Q: The target is TusC, a sulfurtransferase complex subunit from Echinimonadaceae: MVLIWSTQSPIGDVAARETLDAALAFAAYDQAVTLLLSDAGVMQLQSMPNAKQAGAKNMSKLMKALPMYDIDNVYACQTSLSRFSIDTQQCVTPVQTATTDDIHALILGATHVIRV

The starting design is a 94-residue minibinder: SIAEELQRILSQKFGDNIEKAVDTIKKYVKKGKYKLLLDIGSGSIILKIRPIDDDDDDDDDIDDDDRYDTFTFKGMSSKEKYYFILLIQLLLFQ

Backbone model:
């Protein structure tokens, strides 16, 4: 299993989107992929109609397109969701919440971890 | 091969560090069981790789675990990061 662990805000430096694109390309060939969003990365799950920065808009489009990459296993850190006041029912893609124990298990179960 | 070409390109800037990283990956892939981390920053990649034995205790702190061989690459352009990731992908899955 490949774990893609995305931690950076969709706003500001373009590195967050660019490195996530590279990580998704890494996992494209017949690999089971799990996406974990934590820390400021959980902001990638929001629709940001008032955020007019190109980086934030492009990230929302990517999150909506995850099924086209065959990525159906998307987790969001429970503590991070609370910190940023994110309601999972309003996220742009379906997510499962992950406790600290869930995250530890995801890391242990992965042969390849791509942290961006 | 594409992998040899990418390694040659990256070696022009990163020299021995890329050569040692590639040799280490090949060694662990040949052994069969390994764990790999790529920690991708704005201008950096940290590659960590370790063997996995049947006797492992399932205690793995990827940020603080002496069992990992660690290779750090700094001053990377976006193109260099992309070439690096593609090289690693080819070494692991080809």
């Amino acid at each position: 299993m490949v774990l893609i662990w995305s931690t950076q805000s969709p706003i500001g430096d373009v590195a967050a989107r660019e490195t996530l694109d590279a990580a998704l390309a890494f996992a494209a060939y017949d690999q089971a992929v799990t996406l974990l969003l934590s820390d400021a990365g959980v902001m990638q799950l929001q629709s940001m109609p008032n955020a007019k920065q190109a980086g934030a808009k492009n990230m929302s489009k990517l999150m909506k397109a995850l099924p086209m990459y065959d990525i159906d296993n998307v987790y969001a850190c429970q503590t991070s969701l609370s910190r940023f006041s994110i309601d999972t029912q309003q996220c742009v893609t379906p997510v499962q919440t992950a406790t600290t124990d869930d995250i530890h298990a995801l890391i242990l179960g992965a042969t390849h971890v791509i942290r961006v | 091969s594409i992998a040899e070409e990418l390694q040659r390109i990256l070696s022009q800037k990163f020299g021995d560090n890329i050569e040692k990283a590639v040799d280490t990956i090949k060694k662990y892939v040949k052994k069969g069981k390994y764990k790999l981390l790529l920690d991708i920053g704005s201008g950096s990649i940290i590659l960590k790789i370790r063997p996995i034995d049947d006797d492992d205790d399932d205690d793995d702190d990827i940020d603080d675990d002496d069992r990992y061989d660690t290779f750090t690459f700094k001053g990377m352009s976006s193109k260099e990061k992309y070439y690096f990731i593609l090289l690693i992908q080819l070494l692991l899955f080809q």

How does it sit?

A: Its first strand pairs with the target's last through backbone hydrogen bonds from binder L36, L38 and I40 to target T111, V113 and R115. Binder D39 and D63 form salt bridges with R115, while the binder's third helix lies against target F26 and Y29. All structures and binding effects here are computed, not measured, and may be mistaken.

Q: What does K35H/D39E/I40L do to the binder's strand?

A: K35 hydrogen-bonds to the target backbone at I107 and A110, D39 pairs with target R115, and I40 touches target T19 and V116. The mutant ranks far lower. It has no reliable pose, so the loss cannot be traced to one mutation.

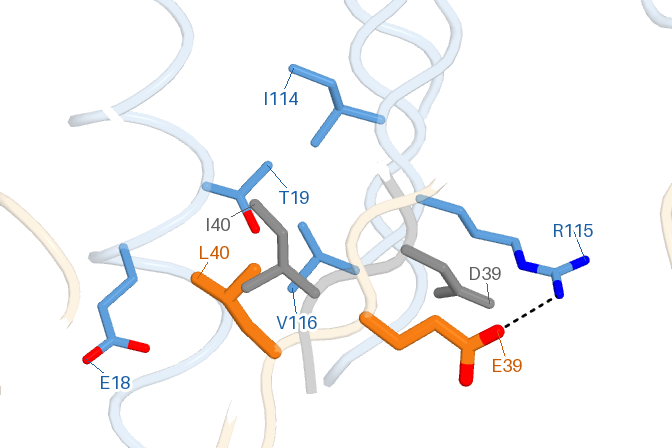
I40L and D39E near target R115 and V116, with old side chains gray, new ones orange and target residues blue. The close-ups each come from a single predicted structure, whose polar contacts are dashed; the text follows the consensus of the predictions, so the two can differ.

Q: And Q89A/L90I, in the third helix?

A: Q89 rests on target F26 and Y29 and hydrogen-bonds to the backbone of A25 and F26; L90 makes no lasting contact. This pair ranks higher and becomes the incumbent. A89 still meets both rings, I90 reaches target Y29, and binder K81 gains a salt bridge with target E18. Compact nonpolar side chains may suit this aromatic patch, though neither mutation is tested alone.

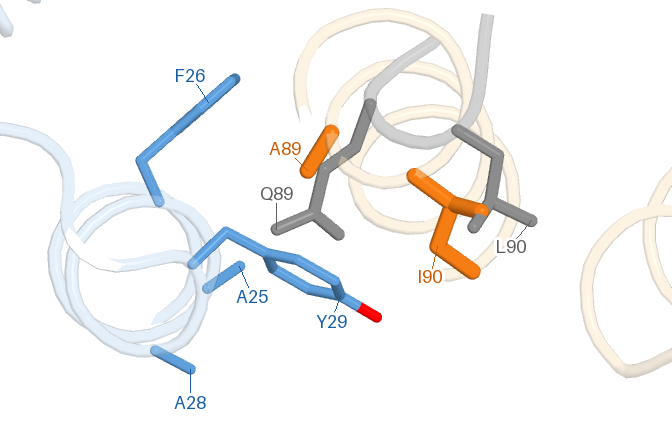
Q89A and L90I beside target A25, F26 and Y29.

Q: Building on that, what about I40F/D60I/I85F?

A: I40 now touches target I114 and V116, loop residue D60 grazes target L108, and I85 meets target A22. Affinity is expected to fall. F40 keeps its partners, I60 finds target H104, and F85 adds target D21 and I114. Binder K35 slips off target A110 and T111, perhaps because the added bulk disturbs the strand.

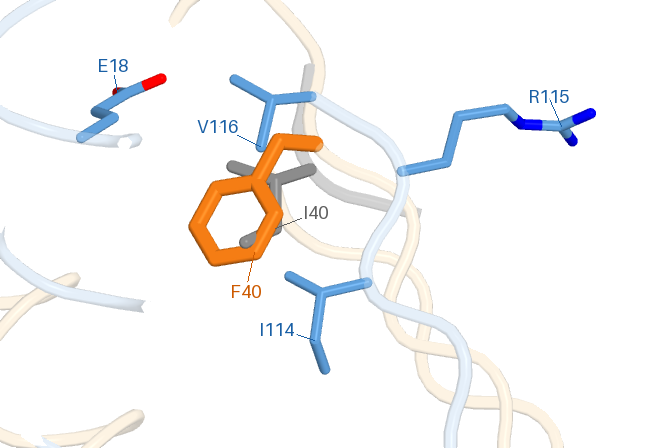
I40F near target I114, R115 and V116.

Q: How does K35F/L37V fare?

A: The incumbent's K35 donates hydrogen bonds to the target backbone at I107, L108 and A110, and L37 rests on target V113. The mutant ranks lower. Phenylalanine cannot make those bonds, and the shorter valine hardly reaches V113; either could matter.

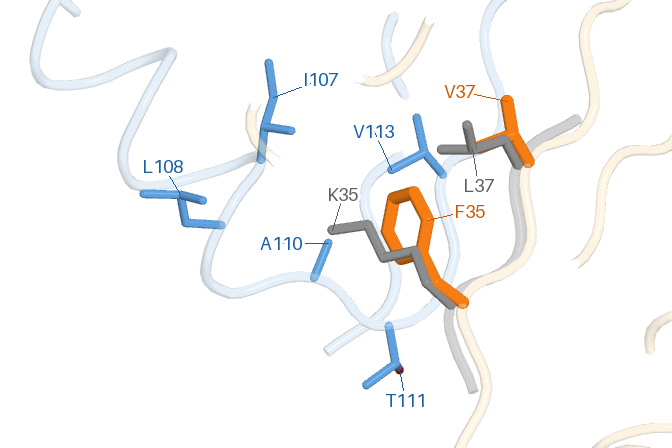
K35F and L37V near target I107, A110 and V113.

Q: And K35M/L37Y?

A: These replace the same hydrogen-bonding lysine and the leucine on target V113. A large drop in affinity is expected. Y37 keeps V113 and M35 still touches target A110 and T111, but the lysine's bonds are gone. Its amine, which suits backbone carbonyls, seems to matter beyond its length.

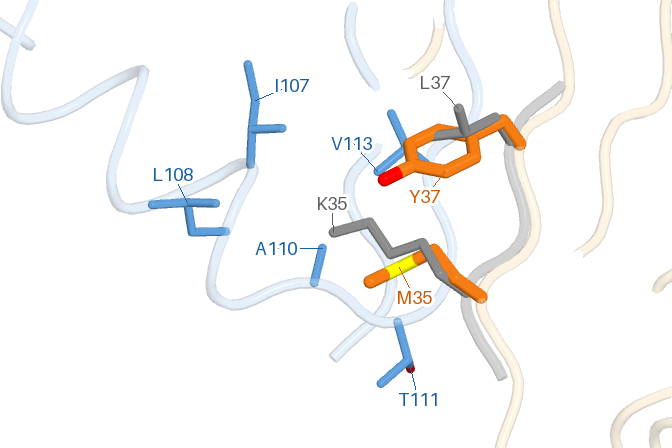
K35M and L37Y near target A110, T111 and V113.

Q: What happens with L37V/I90L?

A: L37 lies against target V113, and I90 against target Y29. This one ranks far lower. Both contacts survive, but binder Y34 loses target T111 and H112. That may contribute, though the contacts hardly explain so large a drop.

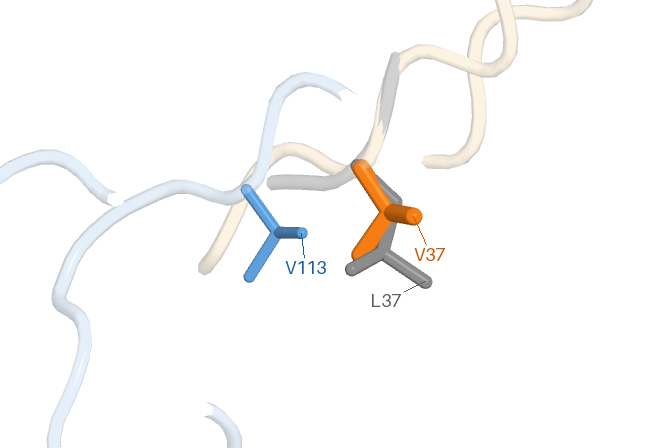
L37V beside target V113.

Q: What about L37V/I40V/Y82F?

A: L37 covers target V113, I40 meets target I114 and V116, and Y82, in the third helix, touches target D21. The combination is expected to reduce affinity. F82 keeps D21, but V37 only brushes V113 and V40 gives up I114, so thinner strand packing is a possible cause.

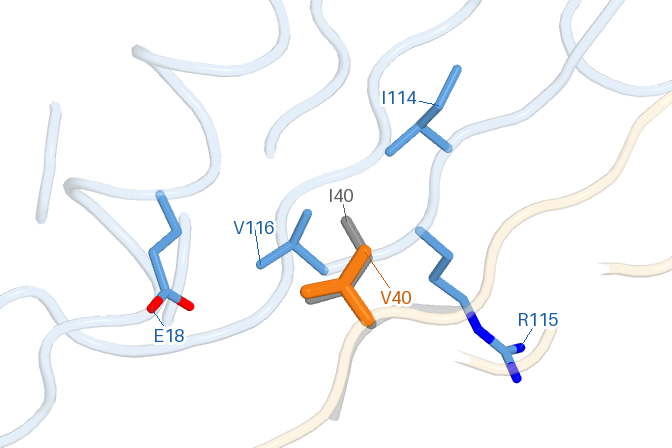
I40V among target I114, R115 and V116.

Q: And Y34W/D39E/D61P?

A: Y34, on the strand, touches target T111 and hydrogen-bonds to H112. D39 pairs with target R115, while loop residue D61 has no regular partner. The mutant falls far below the incumbent. E39 keeps the salt bridge, but W34 retains only packing against H112, and binder L36 loses its backbone bond to T111. That end of the strand may be fraying.

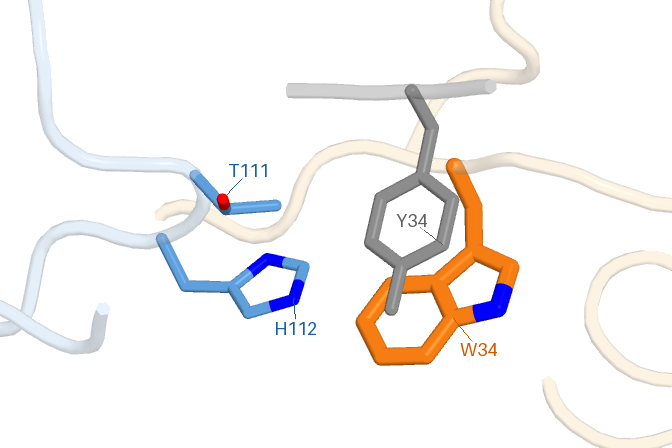
Y34W beside target T111 and H112.

Q: What comes of L37D/D60E/K81R?

A: L37 sits on target V113, D60 skims target L108, and K81 pairs with target E18. Expected affinity goes down. R81 preserves the salt bridge, E60 has no stable contact, and D37 nearly loses V113. A carboxylate is probably a poor neighbor for that valine.

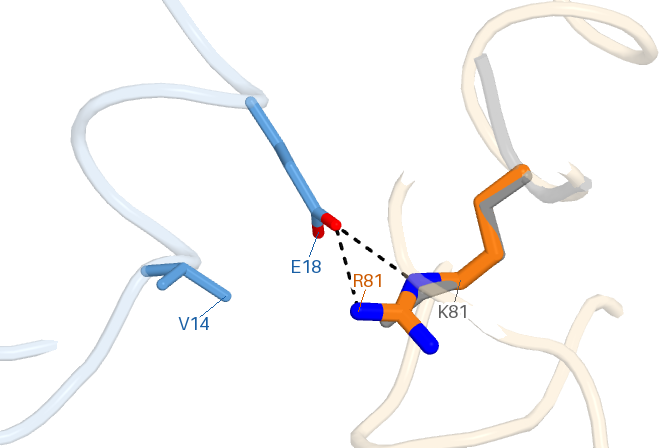
K81R near target V14 and E18.

Q: How about K35D/D39M/F93Y?

A: K35 bonds to the target backbone and D39 to target R115. F93, ending the third helix, nestles among target V2, F26, Y29, Q31 and H112. The mutant ranks far lower. D35 and M39 make only glancing contact, and Y93 touches just target Y29 and D30. The reversed charge at 35 may repel the carbonyls, and the new hydroxyl may not fit the pocket.

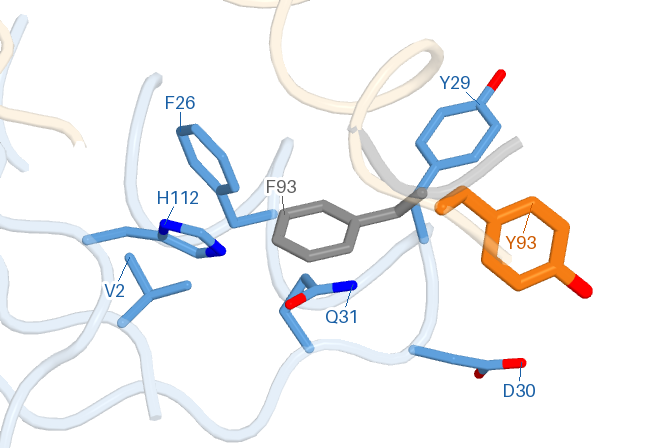
F93Y near target F26, Y29, D30 and H112.

Q: And L37F/D39A/S78P?

A: L37 contacts target V113, D39 pairs with target R115, and S78, in the third helix, grazes target V14 and E18. The ranking is essentially unchanged, and the incumbent stays. P78 just brushes E18. A39 loses the salt bridge, while F37 spans V113 and R115, possibly compensating.

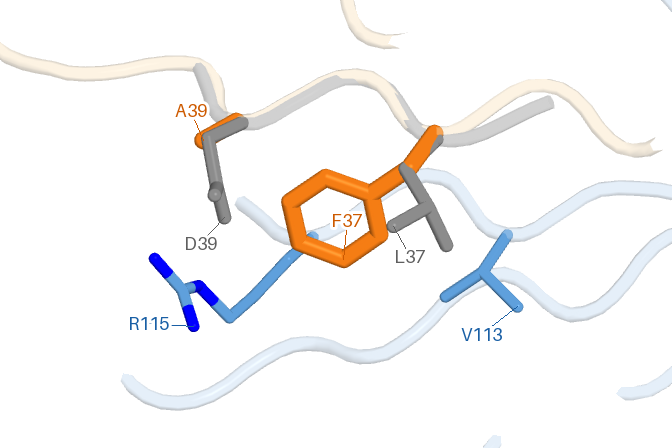
L37F and A39's mutation from aspartate, D39A, beside target V113 and R115.

Q: What does K35M/D61M/A89W do?

A: K35 holds the target backbone, D61 has no consistent partner, and A89 sits against target F26 and Y29. This is expected to reduce affinity sharply. The pose shifts: W89 lodges among target residues including A22, F26 and I114, M61 meets target I107 and L108, and binder Y34 takes up a backbone bond to target V113. The large ring may force a different strand pairing, though the lysine's bonds vanish too.

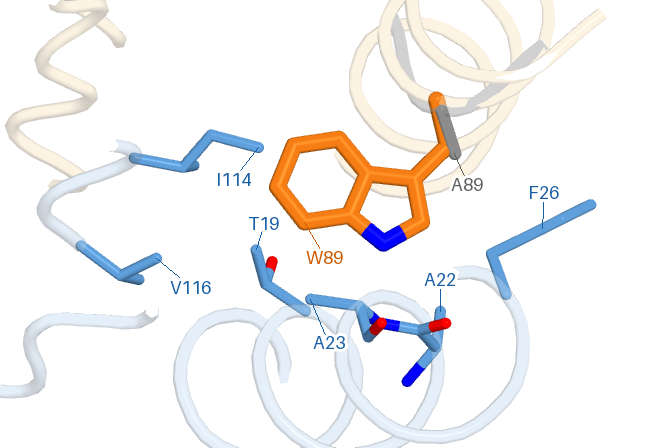
A89W near target A22, F26 and I114, with the old binder laid onto the new pose.

Q: What about Y82F/I90Y/L92Y, all in the third helix?

A: These residues touch target D21, Y29 and H112, respectively. The mutant ranks lower. All keep their partners and Y92 adds target Q31, but binder Y34 and K35 lose packing against target T111. The extra helix bulk may nudge the strand.

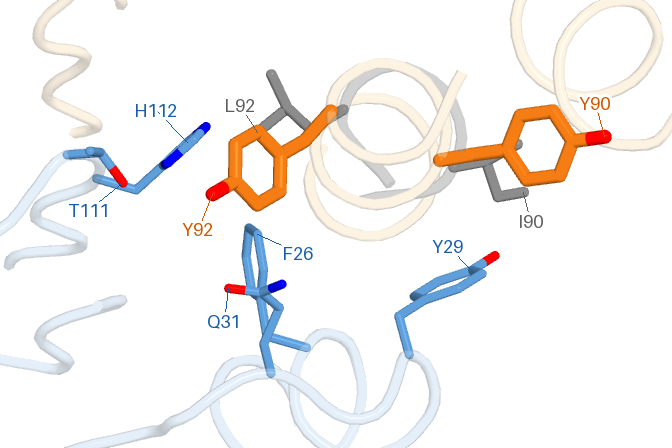
L92Y and I90Y near target Y29, Q31 and H112.

Q: And L36A/Y82F?

A: L36 makes backbone bonds to target T111 and V113, and Y82 leans on target D21. Much weaker affinity is expected. A36 bonds to target H112 and V113, losing T111, and F82 leaves D21. The leucine may help hold the strand in place.

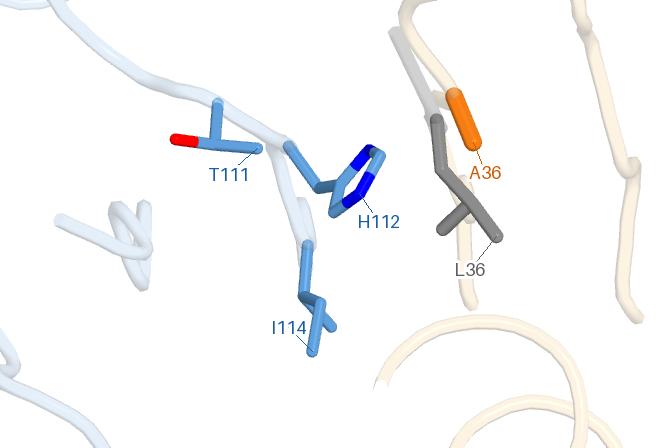
L36A near target T111, H112 and I114.

Q: How does L37Y/I90V/F93L compare?

A: L37 meets target V113, I90 meets target Y29, and F93 fills the pocket by target F26 and H112. It ranks below the incumbent. Y37 and V90 keep their partners, while L93 touches only Y29. The vacated pocket could contribute, but the mutations cannot be separated.

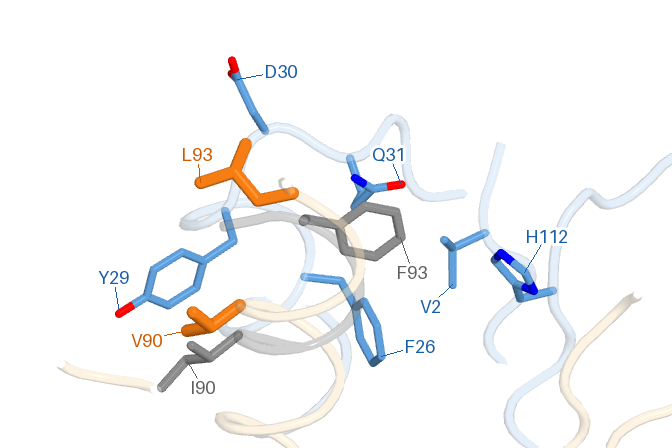
F93L and I90V near target F26, Y29 and H112.

Q: And L38V/F93V?

A: L38 pairs with the target strand and touches its I114; F93 occupies that same pocket. Expected affinity stays about level, so the incumbent remains. V38 keeps its contacts, V93 touches only target Y29, and binder L86 also reaches Y29. The ring at 93 thus appears dispensable here, so its loss alone may not explain the earlier drops.

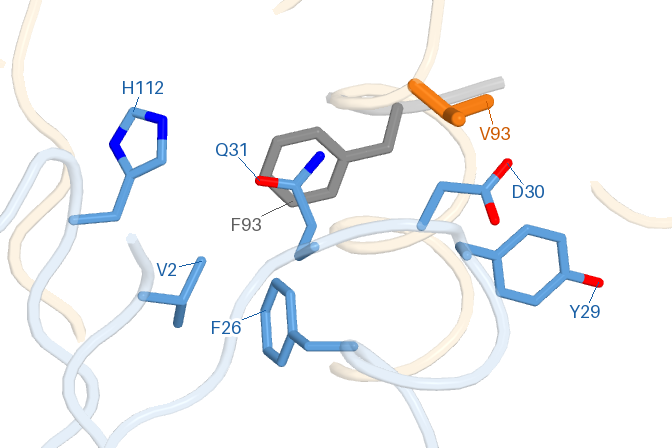
F93V near target F26, Y29 and H112.

Q: What about K81Y/Y82F/I85Q?

A: These face a target helix, with K81 paired to its E18, Y82 on D21 and I85 on A22. The mutant ranks far lower. Y81 cannot form the salt bridge, F82 loses steady contact, and Q85 sets a polar group against A22. Together they probably loosen the contact between the helices.

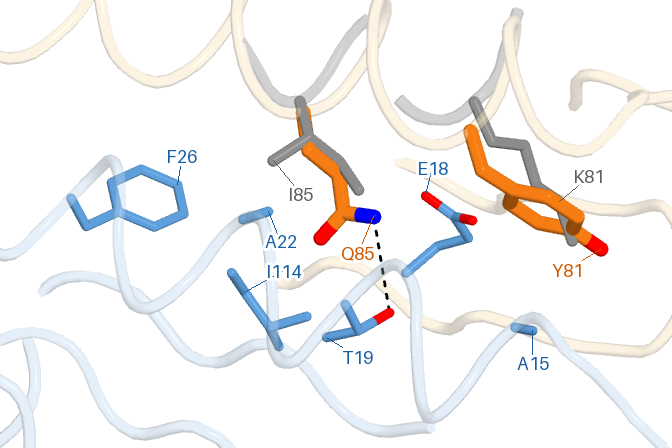
I85Q and K81Y near target E18 and A22.

Q: And I40V/D60T/I85F?

A: I40 touches target I114 and V116, D60 grazes target L108, and I85 rests on target A22. The combination is expected to enhance affinity and becomes the incumbent. V40 keeps V116 and its backbone bond, T60 still only skims L108, and F85 covers target D21 and A22. Binder S78 gains a hydrogen bond to target E18, and binder L86 meets target A25. A smaller residue at 40 may leave room for F85, but both V40 and F85 also appear in lower-ranked mutants, so neither earns sole credit.

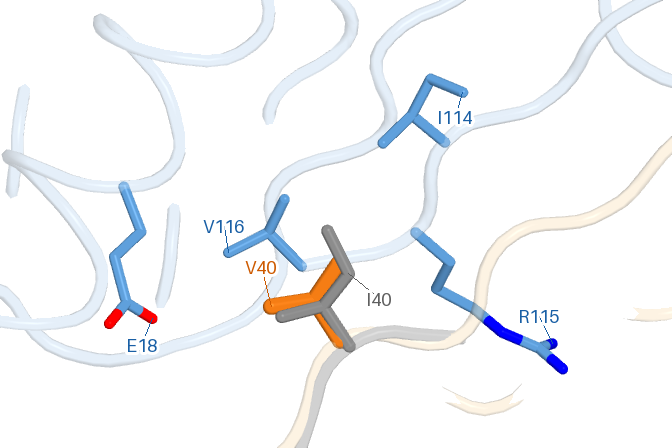
I40V near target I114, R115 and V116.

Q: Which design is best overall?

A: The one carrying I40V/D60T/I85F/Q89A/L90I, which ranks far above the start and has a confidently predicted interface: SIAEELQRILSQKFGDNIEKAVDTIKKYVKKGKYKLLLDVGSGSIILKIRPIDDDDDDDTDIDDDDRYDTFTFKGMSSKEKYYFFLLIAILLFQ

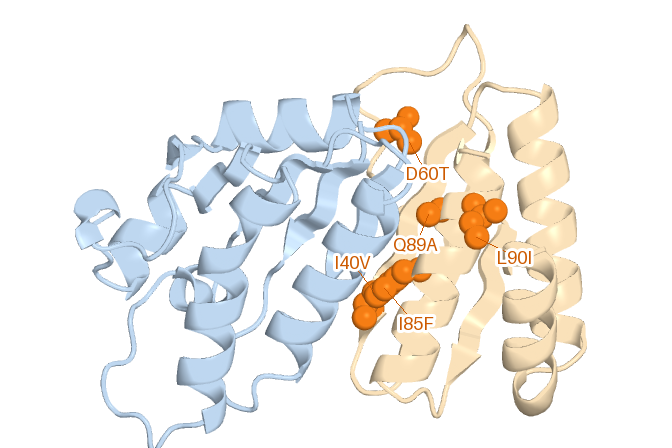
The final complex, target pale blue and binder pale orange, with side chains that differ from the start as orange spheres.

Q: What does this target want from a binder?

A: The predictions favor a strand paired with target T111 to R115 through binder positions 36, 38 and 40. Along it, they favor tyrosine at 34 beside target H112, lysine at 35 for the target's backbone carbonyls, leucine at 36, and a sizeable nonpolar residue at 37 over target V113. Binder D39 and D63 complement target R115, although D39 can go in a mutant that also carries F37.

On the helix, they favor a positive charge at 81 facing target E18, tyrosine at 82 against D21, phenylalanine at 85 over A22 in combination with V40 and T60, and A89 with I90 against F26 and Y29. Binder positions 38 and 93 appear to tolerate valine.

They disfavor mutants that replace K35 or Y82, put valine, tyrosine or aspartate at 37, or add large rings at 34, 40, 89, 90 or 92. Each of these is seen only alongside other mutations, so the individual preferences remain inferences.